# Design review: an antibody Fv against a bacterial GIY-YIG nuclease family protein

A lone tryptophan marked the binding site on this bacterial GIY-YIG nuclease family protein. It sat on a helix with an aspartate-rich end, beside a strand carrying both acidic and hydrophobic side chains.

Target sequence: MDSARKKELKNAYKSKPVTGGICCIRCSGNQRLLIKATEDIESLRNRFNFAMVTKTCPDPSMRDEWAKYGGESFSFEVLEEIRKGEDQTEKEFSDDINDLYTMWLEKCQQCDLR

Starting Fv: VH: QVQLQESGPGLVAPSQSLSITCTVSGFLGPNYQVNWVRQPPGKGLEWLGMIYEKGSTAYNSALKSRLSISKDNSKSQVFLKMNSLHTDDTARYYCARSHLFVMHYWGQGTTLTVSS VL: DIVLTQSPASLSASVGETVTITCRASGNISSFLAWYQQKQGKSPQLLVYSASKLADGVPSRFSGSGSGTQYSLKINSLQPEDFGSYYCQHDFSLPLTFGGGTKLEIK

The two are predicted to dock like this:
């Protein structure tokens, strides 16, 4: 079995697609976007949905918006999805996510958002 | 300066698989992506997907079941693999390096013809 | 997916004229828009990014503008080398999408 084939089999056995990326929580009351990076979008989405069902603020930094505008003003959006690649380590995936977050902050500054 | 060059099989039969290689030279800089973009004859540009500096990937959702992007850093190569080819996959295929998802450097492209 | 609609699809103009090409997005892309030029048989080349910023080496007769869902590329005083196809592309979210293109032909 050649090196490429062995690597392929190992990856298929160990990994399921893990979809991370950049999401945001939006408050429609003042149009604030809170950018969030995550290694697992579905996990983050589930936490947001649970916060909405239990009527709790989805992020501590948005407590003022929560108090002022209420839970119906909050939404969760996925901006960018990325998948863990073949032979990519968990560290490398995390590093890409961190780099993507930094890029999003830079993008917002270039376009005068926030 | 960054240079990219695509190489591929040129002609493939329907239902078979494609592998196109993008060979990259020059400093890519931090936080880069390598994108795959195709252009059918006489038509516009279609983004296929990309691979991030450290190996993460993202795909056009309409095509993702047939696409795989990978890279070999030791050879400075990025690979596009596509399964189950149709005649509609006939196009010029480009690799392009982006920063902040803006594609500053493009290869010259390689033509794939899918025909029986 | 964000759909970009370019108009016109084709345009004939003479050297020395000023032309404007538009790109309308199906949703607010917050100025995350780039413009590319593609000459016949060549690869695309970046002209404008972030809606209005010129890429290095691009002549100042090119300018981009717009916000929200409506964007424009203006070419002042057309030169012979400006004829070709033009594409807008957003980078607000994935997937990255291109407009359908505008073919600029010599009259």
């Amino acid at each position: 079995m050649d090196s490429a084939r062995k690597k392929e089999l190992k990856n298929a056995y160990k990994s399921k697609p893990v979809t991370g990326g950049i999401c945001c929580i939006r408050c429609s009351g003042n149009q604030r976007l809170l950018i969030k990076a995550t290694e697992d979008i579905e996990s983050l989405r589930n936490r947001f949905n649970f916060a909405m069902v239990t009527k709790t603020c989805p992020d501590p930094s948005m407590r003022d918006e929560w108090a002022k505008y209420g839970g119906e003003s909050f939404s969760f959006e996925v901006l960018e999805e990325i998948r863990k690649g073949e032979d990519q380590t968990e560290k490398e995936f995390s590093d890409d996510i961190n780099d993507l977050y930094t890029m999003w902050l830079e993008k917002c500054q270039q376009c005068d958002l926030r | 300066q960054v240079q990219l060059q695509e190489s591929g099989p040129g002609l493939v039969a329907p239902s078979q698989s494609l592998s196109i290689t993008c060979t990259v030279s020059g400093f890519l800089g931090p936080n880069y992506q390598v994108n795959w973009v195709r252009q059918p004859p006489g038509k516009g540009l279609e983004w296929l997907g990309m691979i991030y500096e450290k190996g993460s990937t993202a795909y056009n959702s309409a095509l993702k079941s047939r696409l795989s992007i990978s890279k070999d850093n030791s050879k400075s190569q990025v690979f596009l693999k596509m399964n189950s080819l149709h005649t509609d996959d006939t196009a010029r295929y480009y690799c392009a390096r982006s920063h902040l998802f803006v594609m500053h450097y493009w290869g010259q492209g390689t033509t794939l013809t899918v025909s029986s | 997916d964000i759909v970009l609609t370019q108009s016109p699809a084709s345009l004939s103009a003479s050297v020395g004229e000023t032309v404007t090409i538009t790109c309308r997005a199906s949703g607010n892309i917050s100025s995350f828009l780039a413009w590319y030029q593609q000459k016949q048989g060549k690869s695309p080349q970046l002209l404008v990014y972030s809606a209005s910023k010129l890429a290095d080496g691009v002549p100042s007769r090119f300018s981009g503008s717009g916000s929200g869902t409506q964007y424009s590329l203006k070419i002042n005083s057309l030169q012979p080398e400006d004829f070709g196809s033009y594409y807008c592309q957003h980078d607000f979210s994935l997937p990255l999408t291109f407009g359908g293109g505008t073919k600029l032909e010599i009259k």

All structures and binding effects described here were predicted by computation, and none was measured. Numbering runs sequentially along each chain, without an antibody scheme.

Initially, CDR-H2 faced the target's aspartates, CDR-H3 and CDR-L1 lay farther along the helix, and CDR-L3 paired with the strand. Each mutant was built from and compared with the baseline, the best design up to that point.

## Heavy-chain p.Lys54Gln

Glutamine at this CDR-H2 position ranked worse than lysine. The backbone hydrogen bonds to target Gln88 and Asp96 survived, but the salt bridge to Asp99 and packing against Asp95 did not. This acidic patch probably preferred a positive charge, and the lysine stayed.

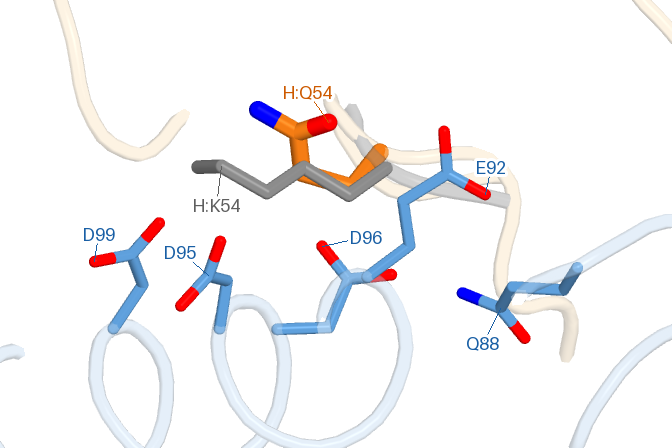
Heavy-chain p.Lys54Gln near target Gln88, Asp95, Asp96 and Asp99, with the old side chain gray, the new one orange and target residues blue. Throughout, dashed lines are the polar contacts of just the one model drawn; some don't hold up in repeat predictions, and the text doesn't count them.

## Heavy-chain p.Tyr52Gln / light-chain p.Phe32Ile

Glutamine and isoleucine together came out far behind in the prediction. Heavy-chain Tyr52 had rested against target Ile82 and Leu100, while light-chain Phe32 had covered target Trp104, Lys107, Cys111 and Leu113. The mutant could not be placed reliably, so lost aromatic packing was only a plausible explanation.

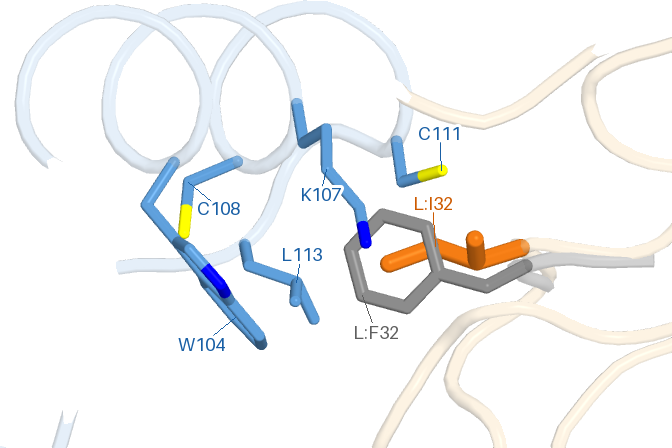
Light-chain p.Phe32Ile, overlaid on the earlier pose, beside target Trp104, Lys107, Cys111 and Leu113.

## Heavy-chain p.Tyr52Val / p.Leu100Tyr

Valine in CDR-H2 with tyrosine in CDR-H3 had a strongly negative predicted effect. Heavy-chain Leu100 had lain against target Met103, Glu106 and Lys107. Tyrosine may have fitted poorly there, or valine may have fallen short of target Ile82 and Leu100, but no dependable pose emerged to distinguish these possibilities.

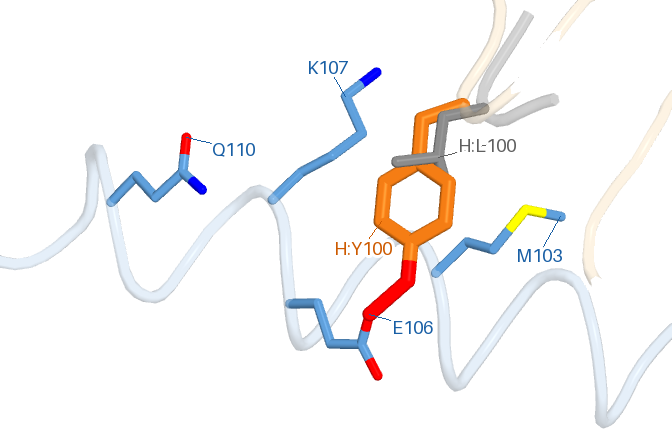
Heavy-chain p.Leu100Tyr with target Met103, Glu106, Lys107 and Gln110.

## Heavy-chain p.Ser56Gly / light-chain p.Ser50Asn

The glycine and asparagine mutant ranked about level with the baseline and was not kept. Heavy-chain Gly56 bonded to target Gln88 and Asp96 through its backbone but lacked serine's packing on Ile82, Phe93 and Asp96. Light-chain Asn50 turned glancing contacts into a hydrogen bond with target Gln110 and packing on Cys111. Heavy-chain Leu100 and light-chain Ser31 lost some packing, so gains and losses may have cancelled.

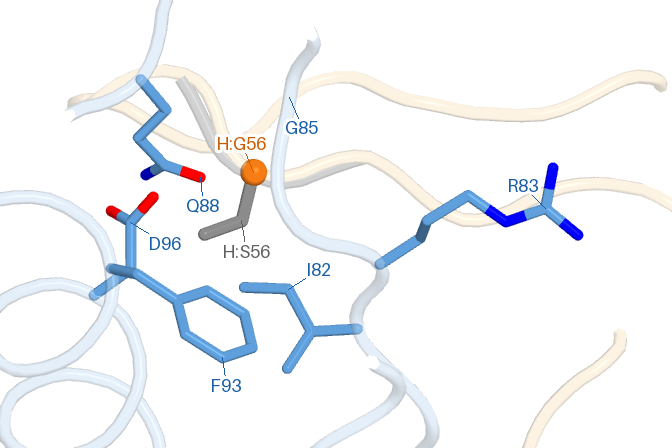
Heavy-chain p.Ser56Gly among target Ile82, Gln88, Phe93 and Asp96.

## Heavy-chain p.Thr57Ala / p.Phe101Ser

Alanine and serine came out far ahead in the prediction, and both entered the baseline. Heavy-chain position 57 kept its backbone hydrogen bond to target Arg83. Heavy-chain Phe101 had pressed against target Glu80, Leu100, Met103 and Lys107, whereas serine only grazed that area. Heavy-chain Lys54 moved its salt bridge from target Asp99 to Asp95, and light-chain Lys53 lost its bond to target Gln110.

The contacts did not readily explain so large a gain. A bulky ring may have been awkward between the target's charged side chains.

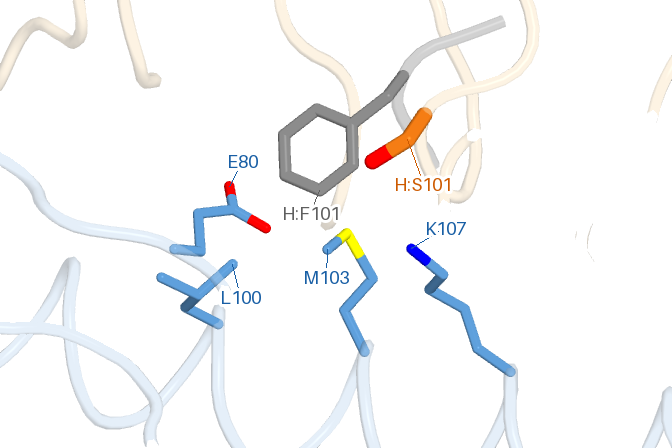
Heavy-chain p.Phe101Ser facing target Glu80, Leu100, Met103 and Lys107.

## Heavy-chain p.Glu53Arg

Reversing this CDR-H2 charge was neutral in the prediction, and glutamate stayed. It had hardly reached target Asp96, while arginine formed a salt bridge with Asp99. The new ion pair may merely have repaid the cost of shedding water.

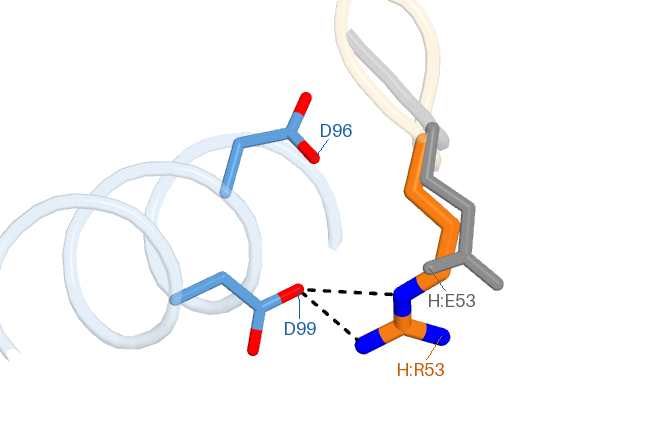
Heavy-chain p.Glu53Arg beside target Asp96 and Asp99.

## Heavy-chain p.Lys54Arg

Arginine ranked about the same as lysine and was not adopted. It kept the backbone hydrogen bonds and exchanged a salt bridge with target Asp95 for bridges with Asp96 and Asp99. Alongside the glutamine result, this suggested that positive charge mattered more than the particular partner.

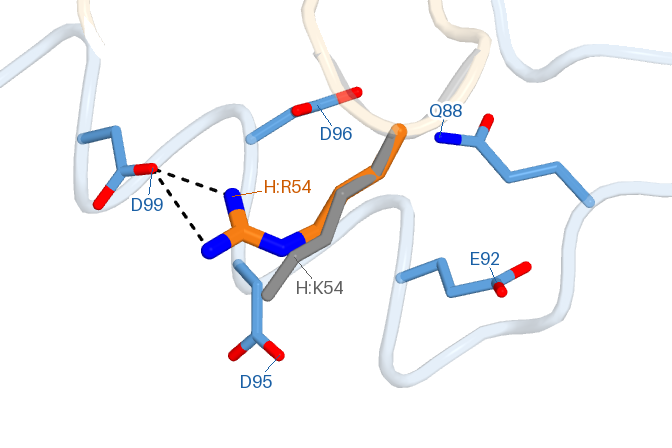
Heavy-chain p.Lys54Arg near target Glu92, Asp95, Asp96 and Asp99.

## Heavy-chain p.Leu100Tyr / p.Ser101Thr

With tyrosine and threonine in CDR-H3, the design ranked far worse. Heavy-chain Tyr100 held target Met103 but lost leucine's contacts with Glu106 and Lys107, and heavy-chain Thr101 found no lasting partner. Light-chain Phe32 also left target Trp104 and Cys108, and light-chain Ser31 left target Cys111. The added bulk may have disturbed the fit along the helix, although neither mutation was isolated.

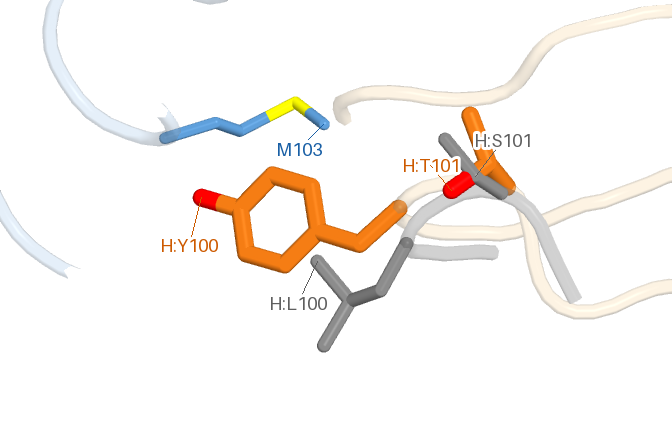
Heavy-chain p.Leu100Tyr / p.Ser101Thr near target Met103, with the old binder overlaid on the new pose.

## Heavy-chain p.Lys54Arg / p.Ala57Thr

Arginine with the restored threonine finished about level, leaving the baseline unchanged. Heavy-chain Arg54 again bridged to target Asp96 and Asp99, and heavy-chain Thr57 kept the backbone bond to target Arg83. Since arginine alone had been neutral, the threonine appeared unimportant, which pointed to heavy-chain p.Phe101Ser as the likely source of the earlier gain.

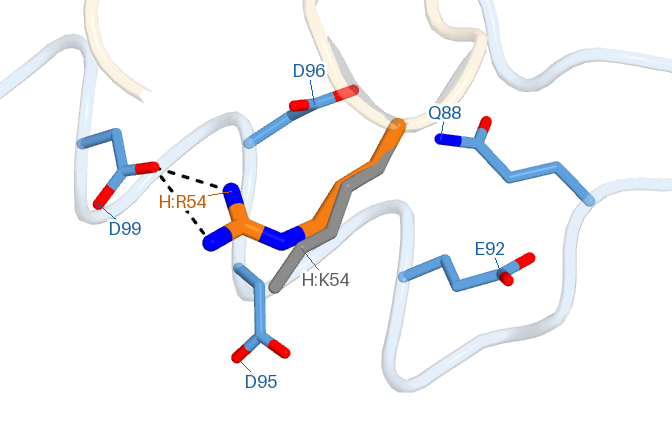
Heavy-chain p.Lys54Arg with target Gln88, Asp95, Asp96 and Asp99.

## Light-chain p.Lys53Tyr / p.Leu94His

Tyrosine in CDR-L2 and histidine in CDR-L3 had no clear predicted effect, and neither was kept. Tyrosine made less contact with target Gln110 than lysine had. Histidine preserved leucine's backbone pairing with target Leu79 and its packing on Glu80, consistent with an interaction that depended mainly on the backbone.

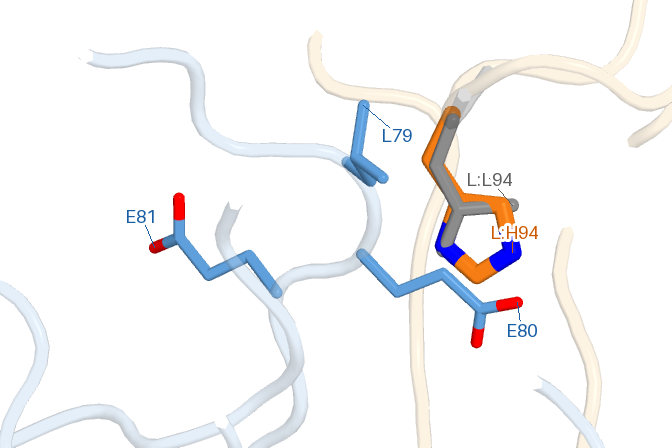
Light-chain p.Leu94His alongside target Leu79, Glu80 and Glu81.

## Heavy-chain p.Tyr52Asp / light-chain p.Ser31Thr

The aspartate and threonine mutant fell far behind in the prediction and gave no trustworthy pose. In the baseline, heavy-chain Tyr52 had hydrogen-bonded to target Glu80 and packed against Ile82 and Leu100, while light-chain Ser31 had touched target Cys111. Aspartate plausibly removed packing and brought a repelling charge toward target Glu80.

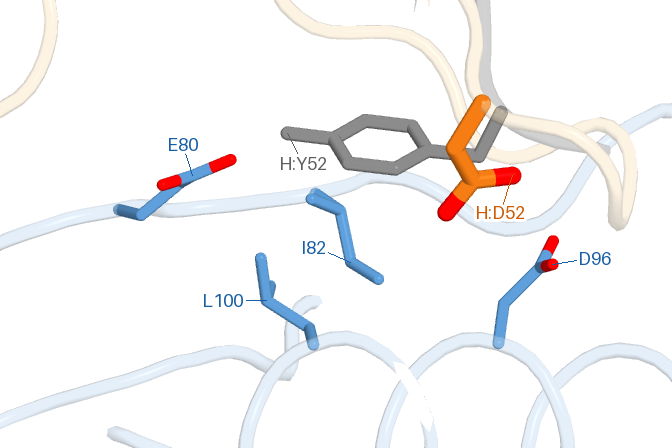
Heavy-chain p.Tyr52Asp, overlaid on the earlier pose, near target Glu80, Ile82, Asp96 and Leu100.

## Heavy-chain p.Lys54Arg / p.His99Tyr

Pairing arginine with a CDR-H3 tyrosine left the ranking essentially unchanged, and the baseline stood. Heavy-chain Arg54 repeated its bridges to target Asp96 and Asp99. Heavy-chain Tyr99 hydrogen-bonded to target Glu106, which histidine had only brushed, but the bond brought no evident benefit.

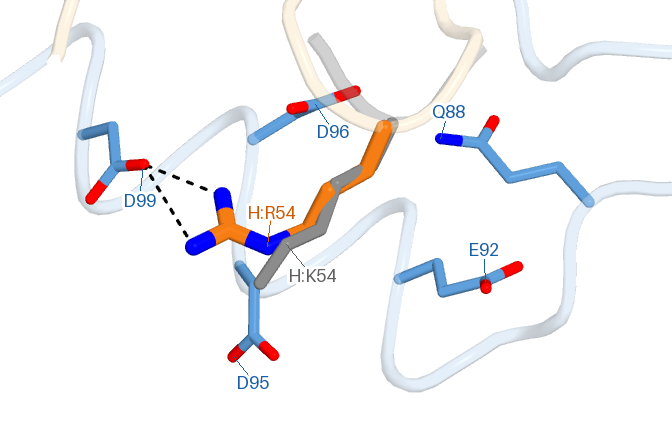
Heavy-chain p.Lys54Arg facing target Glu92, Asp95, Asp96 and Asp99.

## Light-chain p.Ser31Thr / p.Phe92Trp

Threonine with tryptophan ranked better, and both were carried forward. Light-chain Trp92 retained phenylalanine's contacts with target Leu33 and Leu79, reached Trp104, and packed against and hydrogen-bonded to Glu77. Light-chain Thr31 had less contact with target Cys111 than serine, and light-chain Phe32 lost target Cys108. The indole's larger surface and NH donor offered the likelier explanation, though tryptophan was not tested alone.

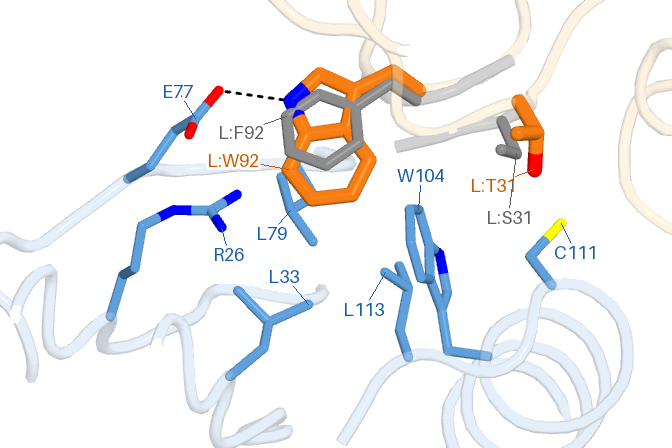
Light-chain p.Ser31Thr / p.Phe92Trp with target Leu33, Glu77, Leu79, Trp104 and Cys111.

## Heavy-chain p.Tyr52Lys / light-chain p.Trp92Tyr

The predicted effect of lysine with tyrosine was strongly negative. Heavy-chain Lys52 still touched target Asp96 and Leu100 but lost the Glu80 hydrogen bond and Ile82 packing. Light-chain Tyr92 bonded to target Arg26 and Glu77 but gave up Leu33 and Trp104. Heavy-chain Glu53 also came close to the like-charged target Asp99. New polar contacts, including some from CDR-L1, apparently could not compensate.

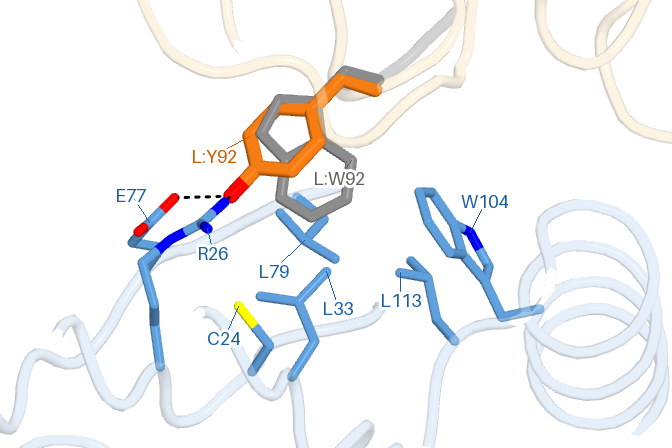
Light-chain p.Trp92Tyr among target Arg26, Leu33, Glu77, Leu79 and Trp104.

## Heavy-chain p.Ser56Arg

Arginine here came out about even with serine and was not retained. It traded hydrogen bonds to target Gln88 and Asp96 for a salt bridge with Glu80, still leaning on Ile82. Neighbouring contacts rearranged, with heavy-chain Tyr52 leaving target Ile82 for Met103. The two arrangements seemed similarly acceptable.

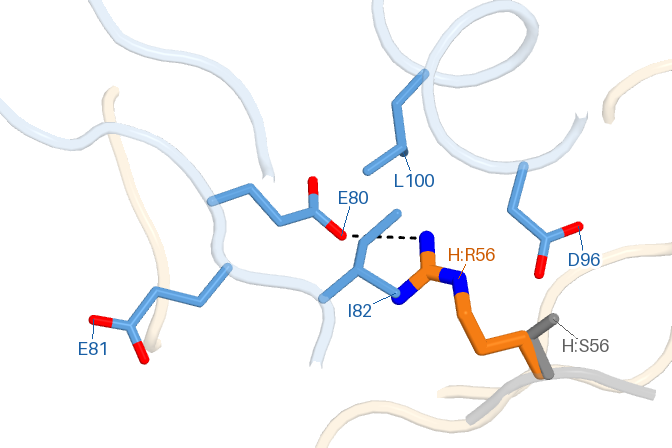
Heavy-chain p.Ser56Arg near target Glu80, Ile82 and Asp96, with the old binder overlaid on the new pose.

## Heavy-chain p.Ser56Asn / p.Tyr59Asp

Asparagine and aspartate in CDR-H2 ranked about the same as the baseline, which remained. Heavy-chain Asn56 lost serine's hydrogen bonds and only skimmed target Ile82 and Asp96, while heavy-chain Asp59 lost tyrosine's contact with target Arg83. New salt bridges from heavy-chain Lys54 to target Asp96 and Asp99 may have offset this.

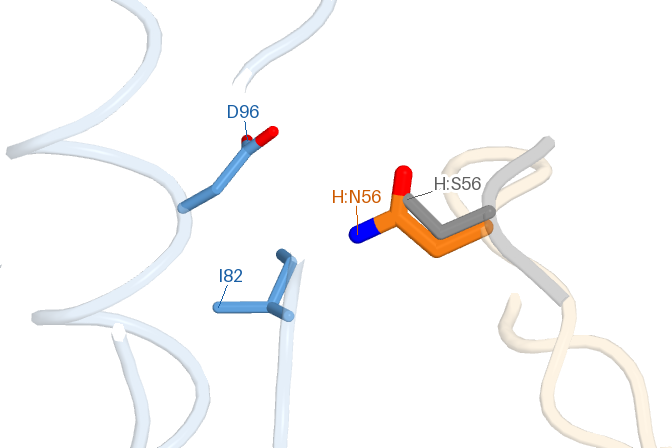
Heavy-chain p.Ser56Asn beside target Ile82 and Asp96, with the old binder overlaid on the new pose.

## Heavy-chain p.Tyr52Arg

Arginine came out ahead of tyrosine in the prediction and joined the baseline. It replaced the hydrogen bond to target Glu80 with a salt bridge, bonded to the Glu81 backbone and kept the Ile82 packing, while leaving Asp96 and Leu100. Elsewhere, heavy-chain Lys54 gained a bridge to target Asp99, and light-chain Asn28 bonded to target Arg26.

Lysine at this position had engaged neither target Glu80 nor Ile82, albeit in a double mutant. Arginine's reach and flat, hydrogen-bonding guanidinium group therefore probably mattered beyond its charge.

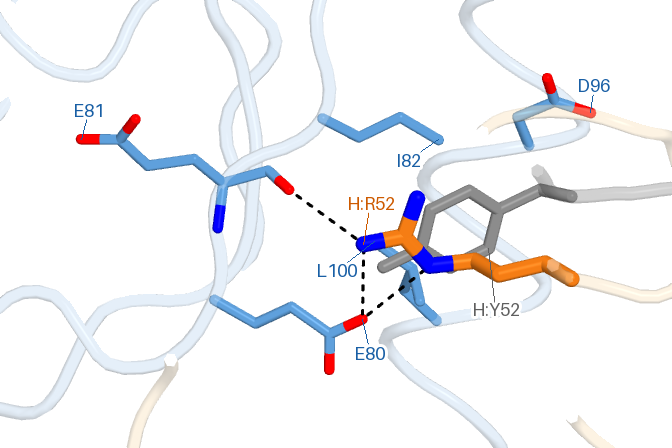
Heavy-chain p.Tyr52Arg facing target Glu80, Glu81 and Ile82.

## Heavy-chain p.Ser101Asp / light-chain p.Ser50Arg

Replacing these serines with aspartate and arginine ranked far worse. Heavy-chain Asp101 formed a salt bridge with target Lys107, which serine had scarcely reached. However, light-chain Arg50 lost serine's hydrogen bonds to target Gln110 and packing on Gln110 and Cys111, and heavy-chain Arg52 lost its bond to target Glu81. Either position may have lacked room for a larger, charged group.

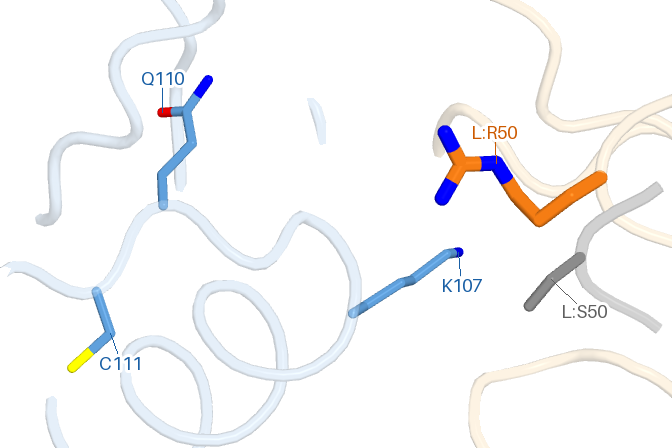
Light-chain p.Ser50Arg near target Lys107, Gln110 and Cys111.

## The resulting design

The best design carried heavy-chain p.Tyr52Arg / p.Thr57Ala / p.Phe101Ser and light-chain p.Ser31Thr / p.Phe92Trp. It ranked far better than the starting Fv, and its interface was predicted with confidence.

Final Fv: VH: QVQLQESGPGLVAPSQSLSITCTVSGFLGPNYQVNWVRQPPGKGLEWLGMIREKGSAAYNSALKSRLSISKDNSKSQVFLKMNSLHTDDTARYYCARSHLSVMHYWGQGTTLTVSS VL: DIVLTQSPASLSASVGETVTITCRASGNISTFLAWYQQKQGKSPQLLVYSASKLADGVPSRFSGSGSGTQYSLKINSLQPEDFGSYYCQHDWSLPLTFGGGTKLEIK

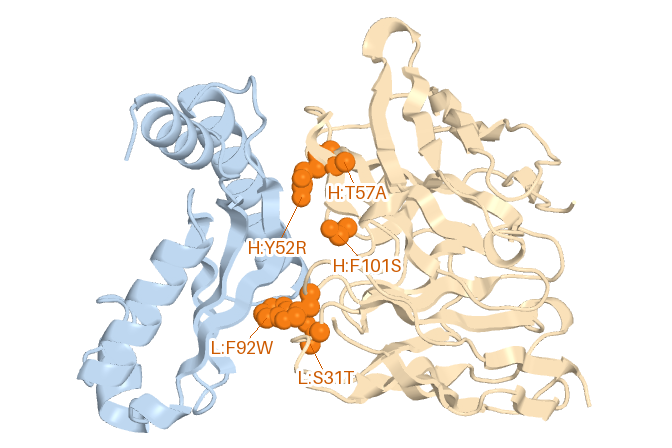
The whole final complex, with the target pale blue, the binder pale orange and side chains that differ from the start as orange spheres.

## What the predictions favored

On the heavy chain, the predictions favored arginine at position 52, against target Glu80, Glu81 and Ile82, and lysine or arginine at 54, facing the helix's aspartates. CDR-H3 did best with leucine at 100, along target Met103 and Lys107, and a small serine at 101. Heavy-chain positions 53, 56, 57, 59 and 99 tolerated the mutations tried.

On the light chain, the favored design set Trp92 against target Leu33, Glu77 and Leu79, Phe32 over target Trp104, and a compact Ser50 beside target Gln110. Light-chain Asp91, never varied, paired with target Lys107, while light-chain position 94 held target Leu79 through its backbone with either leucine or histidine.

The predictions argued against neutralizing heavy-chain position 54. With less certainty, because the mutations came in pairs, they disfavored glutamine, valine, aspartate or lysine at heavy-chain 52, tyrosine at heavy-chain 100, and larger residues at heavy-chain 101. The same caution applied to shrinking the aromatic side chains at light-chain 32 and 92 or placing arginine at light-chain 50. An added salt bridge alone was no reliable sign of better predicted binding.